The target is the head-tail adaptor protein from an Omnitrophica bacterium.

Target sequence: MAVQELLMDIGSLRHQVRLETPTTTADGEGGYTTTWALLGVVYAAIEPATQRSLERLVANAVSSDASHVVTVRYLDGVTTKTRVLFLGRVLNVVGIQNVEERNEILRLACTEQVS

Starting minibinder: SKEEEIKKFLIKELLKFLRKILPDLSAEKAEEILEALAKKYENADEVLERAYDVFLLMINNSKYSKEEKMKKMDELEAKYYKLRKAVEKMKKNQ

Folding the sequences together gives this model.
Amino acid sequence: MAVQELLMDIGSLRHQVRLETPTTTADGEGGYTTTWALLGVVYAAIEPATQRSLERLVANAVSSDASHVVTVRYLDGVTTKTRVLFLGRVLNVVGIQNVEERNEILRLACTEQVS
Amino acid sequence: SKEEEIKKFLIKELLKFLRKILPDLSAEKAEEILEALAKKYENADEVLERAYDVFLLMINNSKYSKEEKMKKMDELEAKYYKLRKAVEKMKKNQ
Repeated sequence: MAVQELLMDIGSLRHQVRLETPTTTADGEGGYTTTWALLGVVYAAIEPATQRSLERLVANAVSSDASHVVTVRYLDGVTTKTRVLFLGRVLNVVGIQNVEERNEILRLACTEQVS
Repeated sequence: SKEEEIKKFLIKELLKFLRKILPDLSAEKAEEILEALAKKYENADEVLERAYDVFLLMINNSKYSKEEKMKKMDELEAKYYKLRKAVEKMKKNQ
């Protein structure tokens, strides 16, 4: 317990966030339609990404364009196609760590979609 | 004060929105929630951000289907954006 709870207490802002996963369907004309499905609403710690914080999350932390690391309780079905929505912002997941492979805590490397 | 003026604007708008999104919630309960938020947080931006968190949780815990919850959550996102822009404008008119 203690380490994972302490990690959830470390960082910047904490918010309720919505996670969504896409399904793409061919539209019959050579294009695709994306439908987003609600994966869950979870309490999240959201922090700016640093090179150190991106280790274990992305293949190359030095060249990554990830802007944030999002830490949440484990949810099944999170992939690198998942998006995180909160406070009018969209964060696209580009890296995932299942902390200690225990299915308790996920750390997500994210890029922010600017609108 | 200017901050209190902005908070009063936010509470009024958030109350109307909450009652629209969760119509089964009594007017008295909706007012209680928003008054508690306004009392706890002095900063208008904080009131808005915390209201967003509370509303998202309330929608998620509601009896609506997943599809209906997503629609209400999309409405929340749109309302948050509109109110954030309004607050920014009110602060610049000082």

All structures here are computed, and each change in binding reflects how a structure prediction model rates the interface, not a measurement.

What happens with L56K and M73H together? The binder's L56, on helix 3, rests against target Q16, V17 and V41, while its M73, on helix 4, meets target R18, L38 and V41.

Prediction: The mutant is far less likely to bind, by the model, which finds no reliable placement for it. Polar side chains probably suit this greasy patch poorly, though neither mutation can be blamed alone.

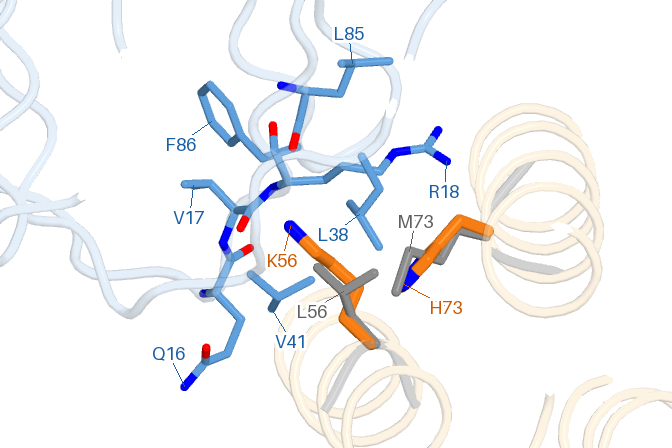
L56K and M73H near target V17, L38 and V41, with old side chains in gray, new ones in orange and target residues in blue. Dashes in these pictures mark polar contacts in a single prediction; a bond that most other predictions lack is treated as absent in the text.

What about M73F alone, which keeps a hydrophobic residue against target R18, L38 and V41?

Prediction: It scores far below the parent, with no convincing docked arrangement. A rigid ring may not fit where flexible methionine does.

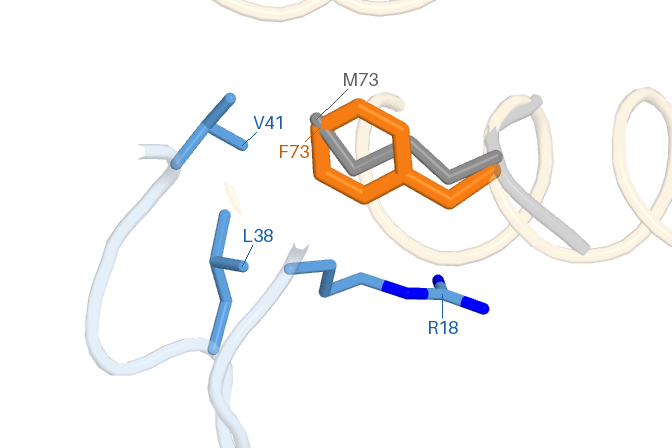
M73F beside target R18, L38 and V41.

How does D53L fare? This helix 3 aspartate lies against target H15 and hydrogen bonds to it.

Prediction: Binding is expected to weaken, and the binder's position becomes uncertain. Leucine cannot make that hydrogen bond and may also be too bulky.

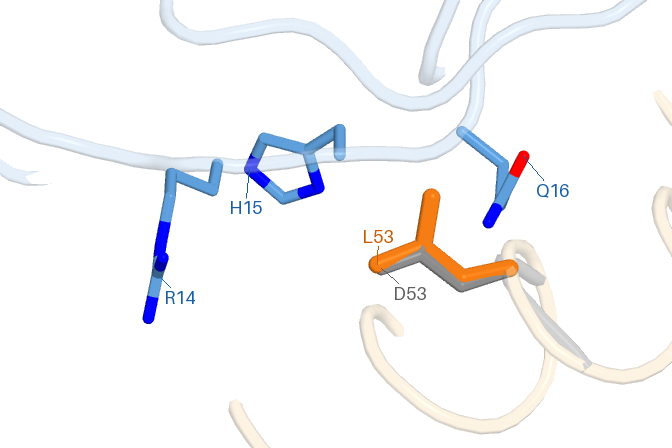
D53L beside target R14, H15 and Q16.

What does E77Y do to a helix 4 site where glutamate hydrogen bonds to the backbone of target G88?

Prediction: The mutation is predicted to be very damaging, leaving no well-defined complex. A large ring plausibly crowds this target loop.

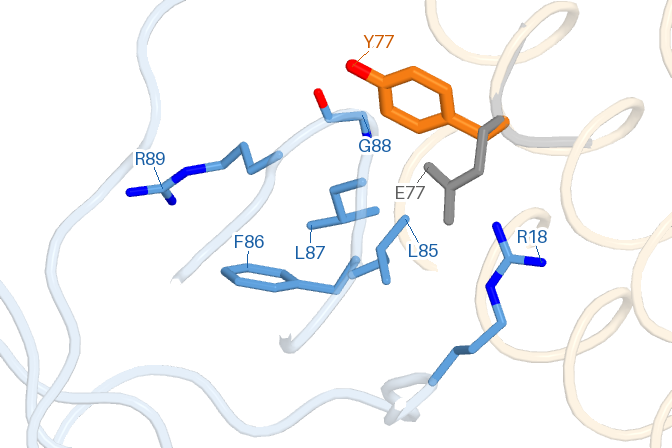
E77Y with target R18 and the stretch from L85 to R89.

And N60H, at a helix 3 position that leans on target V41?

Prediction: It is predicted to be tolerated, scoring about level with the parent, and is not kept. Histidine touches target G40 as well as V41, but the extra contact apparently adds little.

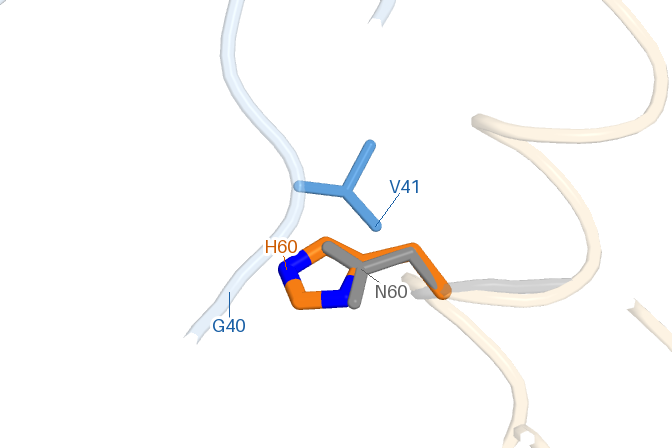
N60H beside target G40 and V41.

What if L37I and D53A come together? The binder's L37, on helix 2, has no consistent partner, while its D53 hydrogen bonds to target H15.

Prediction: The pair comes out ahead and becomes the parent. I37 reaches target L7, and A53 settles against target Q16. Elsewhere, binder L57 picks up target L6, and binder K69 meets target L38. Alanine's small size may let the helix sit closer, although either mutation could account for the gain.

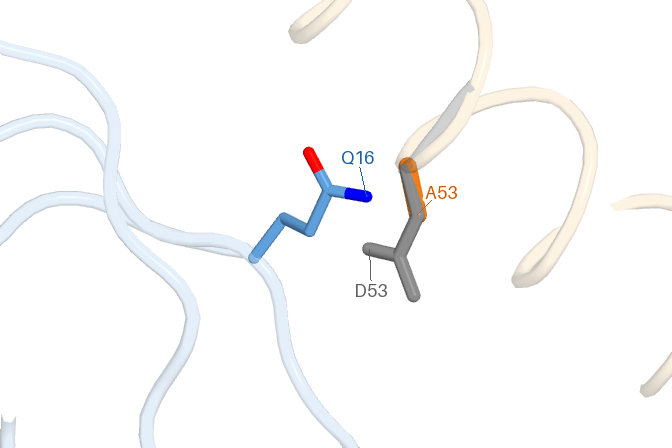
D53A beside target Q16.

Does reversing a charge with K69D matter? This helix 4 lysine lies along target L38.

Prediction: The mutant scores below its parent. Aspartate makes no lasting contact with the target, probably because it lacks the long hydrocarbon stem that lysine can lay against a leucine.

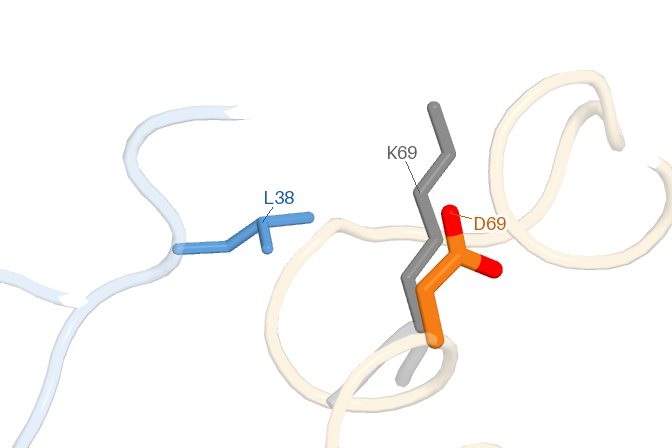
K69D near target L38.

What follows from A53T, which enlarges the residue facing target Q16?

Prediction: Binding is less likely, by the model. Threonine still touches Q16, but binder K69 loses target L38. The branched side chain may nudge the binder out of position, a reading that also fits the earlier leucine result.

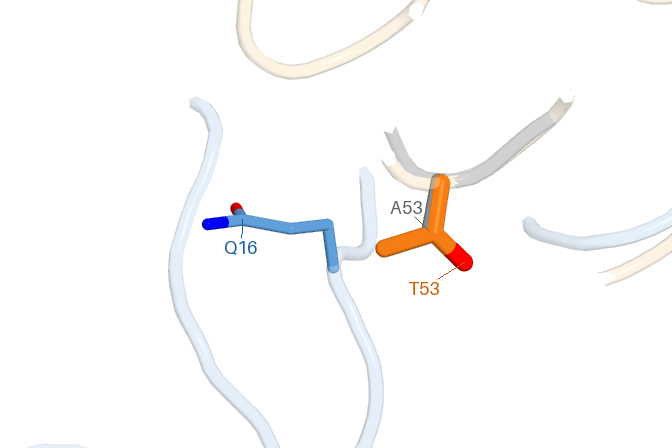
A53T beside target Q16.

How does the interface respond to Y52M? This helix 3 tyrosine sits against target F86 and L87 and hydrogen bonds to the latter's backbone.

Prediction: The mutant falls far behind, and the model cannot place it with confidence. Methionine offers neither the broad ring nor the hydroxyl, and both may matter.

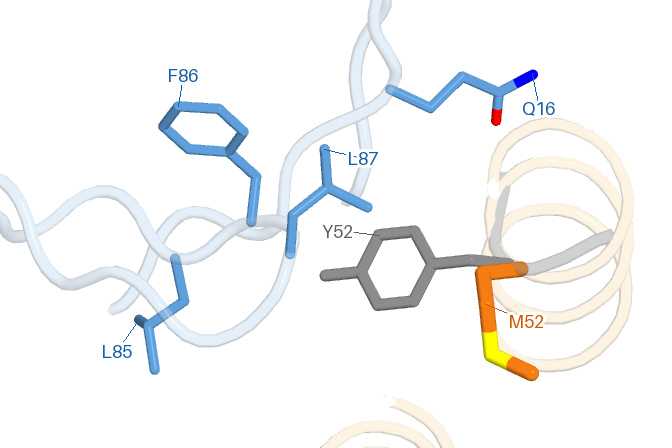
Y52M with target Q16, L85, F86 and L87.

What about L56Y, putting a ring where leucine meets target Q16, V17 and V41?

Prediction: It is predicted to weaken binding sharply, and no dependable complex emerges. The space by the two valines seems too tight for tyrosine.

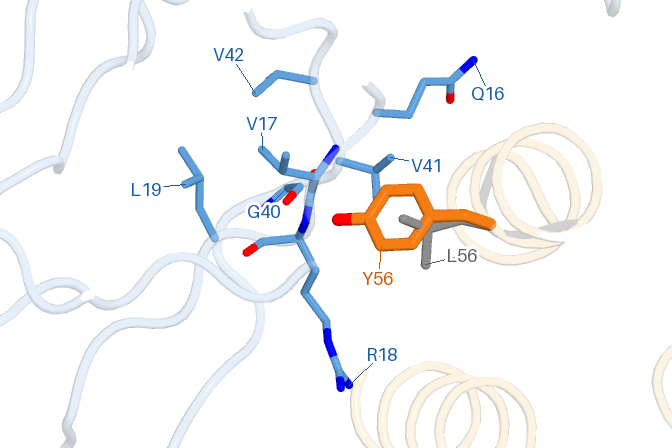
L56Y among target Q16, V17, R18 and V41.

How do K29Y and Y52L fare together? Binder K29, on helix 2, grazes target M1 and V3, while binder Y52 engages target F86 and L87.

Prediction: This mutant scores far below the parent and has no clear docking position. Losing the tyrosine at 52 is the likelier cause, given Y52M, but K29Y may contribute.

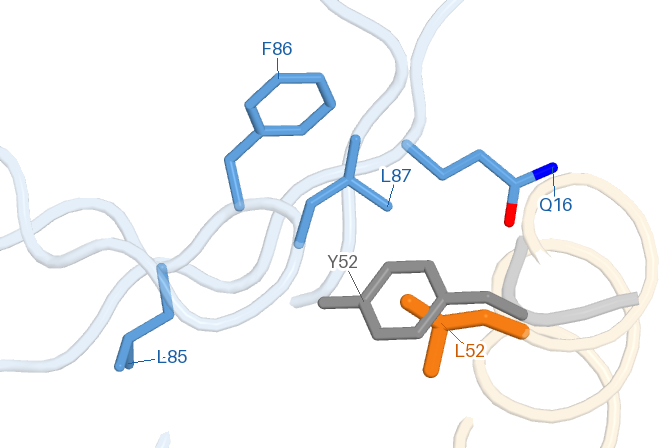
Y52L with target Q16, L85, F86 and L87.

What does N61L change? This helix 3 asparagine only brushes target M1.

Prediction: The model finds binding far less likely and cannot settle on a placement. So faint an original contact does not explain so large a drop.

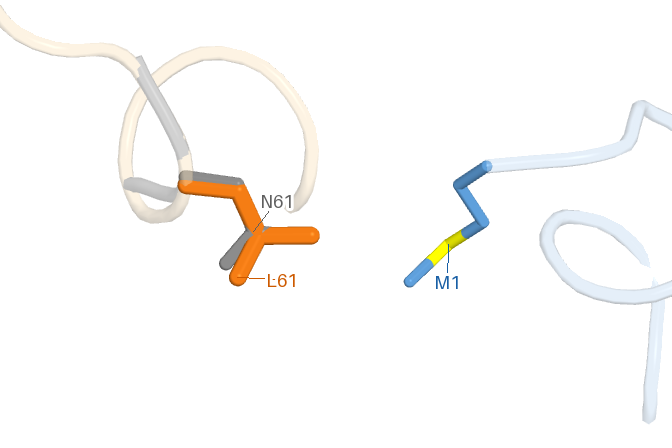
N61L near target M1.

What comes of pairing E32R with L56S? Binder E32, on helix 2, touches target V3, and binder L56 covers target Q16, V17 and V41.

Prediction: The pair is predicted to be severely damaging, with the binding geometry left unresolved. Small, polar serine probably leaves the valines poorly covered, though the charge reversal's effect cannot be separated out.

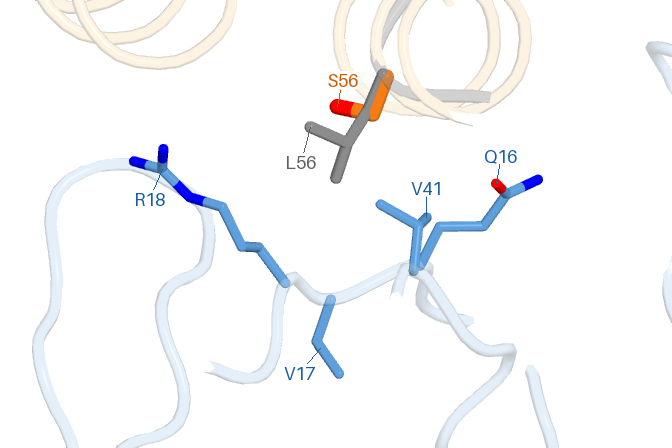
L56S with target Q16, V17, R18 and V41.

What if three binder tyrosines change at once, through Y41F, Y80F and Y81K? Y41, in a loop, skims target L7. On helix 4, Y80 rests on target L87 and Y81 has no regular partner.

Prediction: The trio is predicted to strengthen binding greatly, and all three mutations carry forward. F41 makes no steady contact, F80 stays on target L87, and K81 meets target G88 while hydrogen bonding to target S115.

Helix 3 contacts shift too. Binder E49 moves from target L87 to H15, binder R50 hydrogen bonds to the backbone of target R14, and binder Y52 switches its hydrogen bond from the backbone of target L87 to that of L85. Binder L57 lets go of target L6. Lysine's new reach is an appealing explanation, but no mutant isolates it.

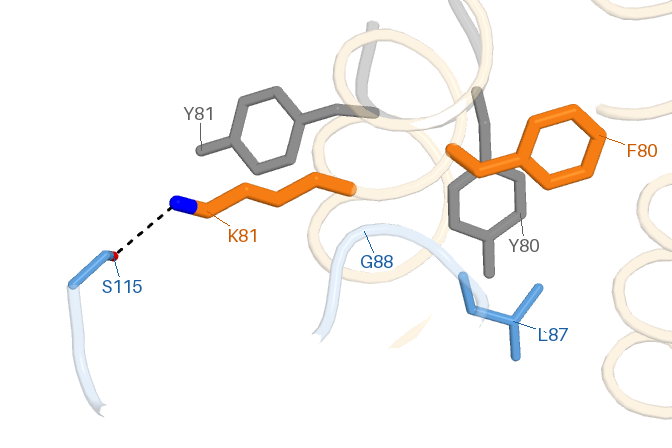
Y80F and Y81K with target L87, G88 and S115.

How about E32P, L56V and F80I? Binder E32 touches target V3, binder L56 meets target Q16, V17 and V41, and binder F80 lies on target L87.

Prediction: The combination comes out far behind, without a trustworthy bound structure. Proline may disrupt helix 2, while valine and isoleucine have less reach than the residues they replace. Any of them could be responsible.

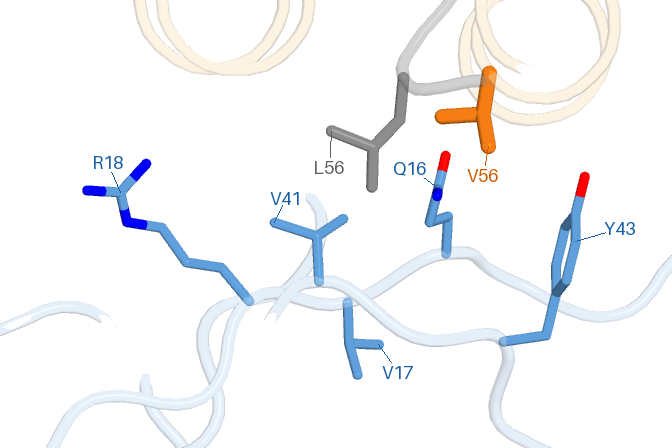
L56V with target Q16, V17, V41 and Y43.

What happens with L48Y, M73I and K81R? Binder L48, on helix 3, lightly contacts target L87. M73 lies against target R18 and V41, with a backbone hydrogen bond to R18, and K81 engages target G88 and S115.

Prediction: By the model, this mutant is much less likely to bind, and its placement is uncertain. M73I is a reasonable suspect, since every other replacement there accompanied a steep drop, but the three effects are entangled.

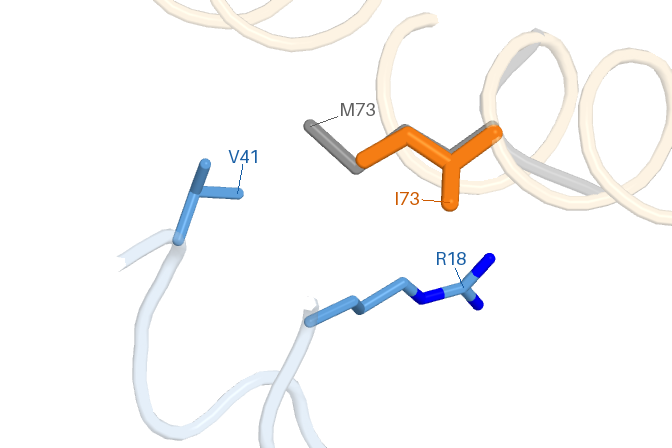
M73I beside target R18 and V41.

What does shortening an acid by one carbon do, as in E77D? In this parent, the glutamate touches target L85 and G88 and hydrogen bonds to the G88 backbone.

Prediction: The mutation is predicted to be advantageous and is kept. Aspartate preserves those contacts and adds a salt bridge to target R18. Binder M70 also gains target A37, and binder R84 gains target L87. The shorter acid seems to hold its charge between the arginine and the loop, which tyrosine could not do.

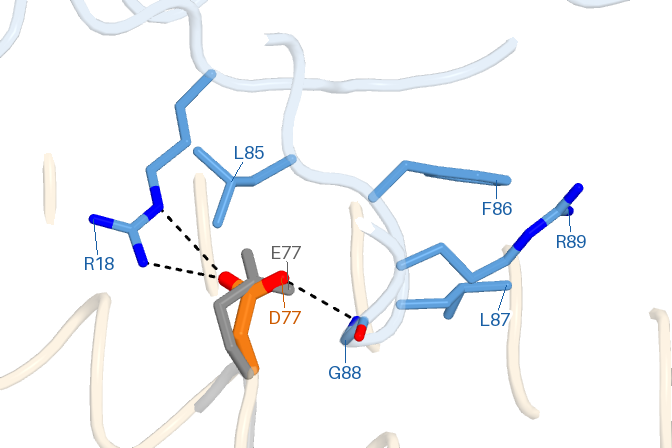
E77D with target R18, L85 and G88.

This mutant is the best design overall. It carries L37I, Y41F, D53A, E77D, Y80F and Y81K, scores far above the starting binder, and has a confidently predicted interface.

Final sequence: SKEEEIKKFLIKELLKFLRKILPDLSAEKAEEILEAIAKKFENADEVLERAYAVFLLMINNSKYSKEEKMKKMDELDAKFKKLRKAVEKMKKNQ

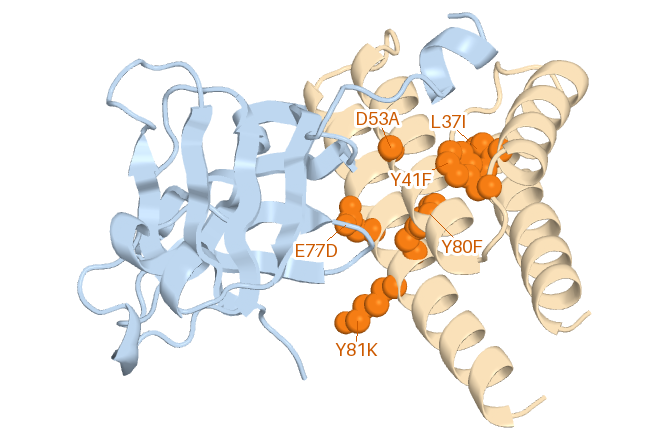
The final complex, with the target in pale blue, the binder in pale orange and side chains that differ from the start as orange spheres.

For this target, the predictions favor a closely fitted hydrophobic center on binder helices 3 and 4. That means tyrosine at 52 against target F86 and L87, leucine at 56 against target V17 and V41, and flexible methionine at 73 against target R18, L38 and V41. Beside them, a short acid at 77 links target R18 to the G88 backbone. Alanine appears to suit position 53, and lysine does better than aspartate at 69.

Isoleucine at 37 near target L7, phenylalanine at 80 on target L87 and lysine at 81 also belong to the favored design, though their support comes only from combined mutations. Position 60 accepts either asparagine or histidine.

The predictions argue against aromatic rings at 56, 73 or 77, leucine or threonine at 53, leucine at 61, and removing the tyrosine at 52. Polar or shorter residues at 56 look risky too, although they were only tried alongside other mutations.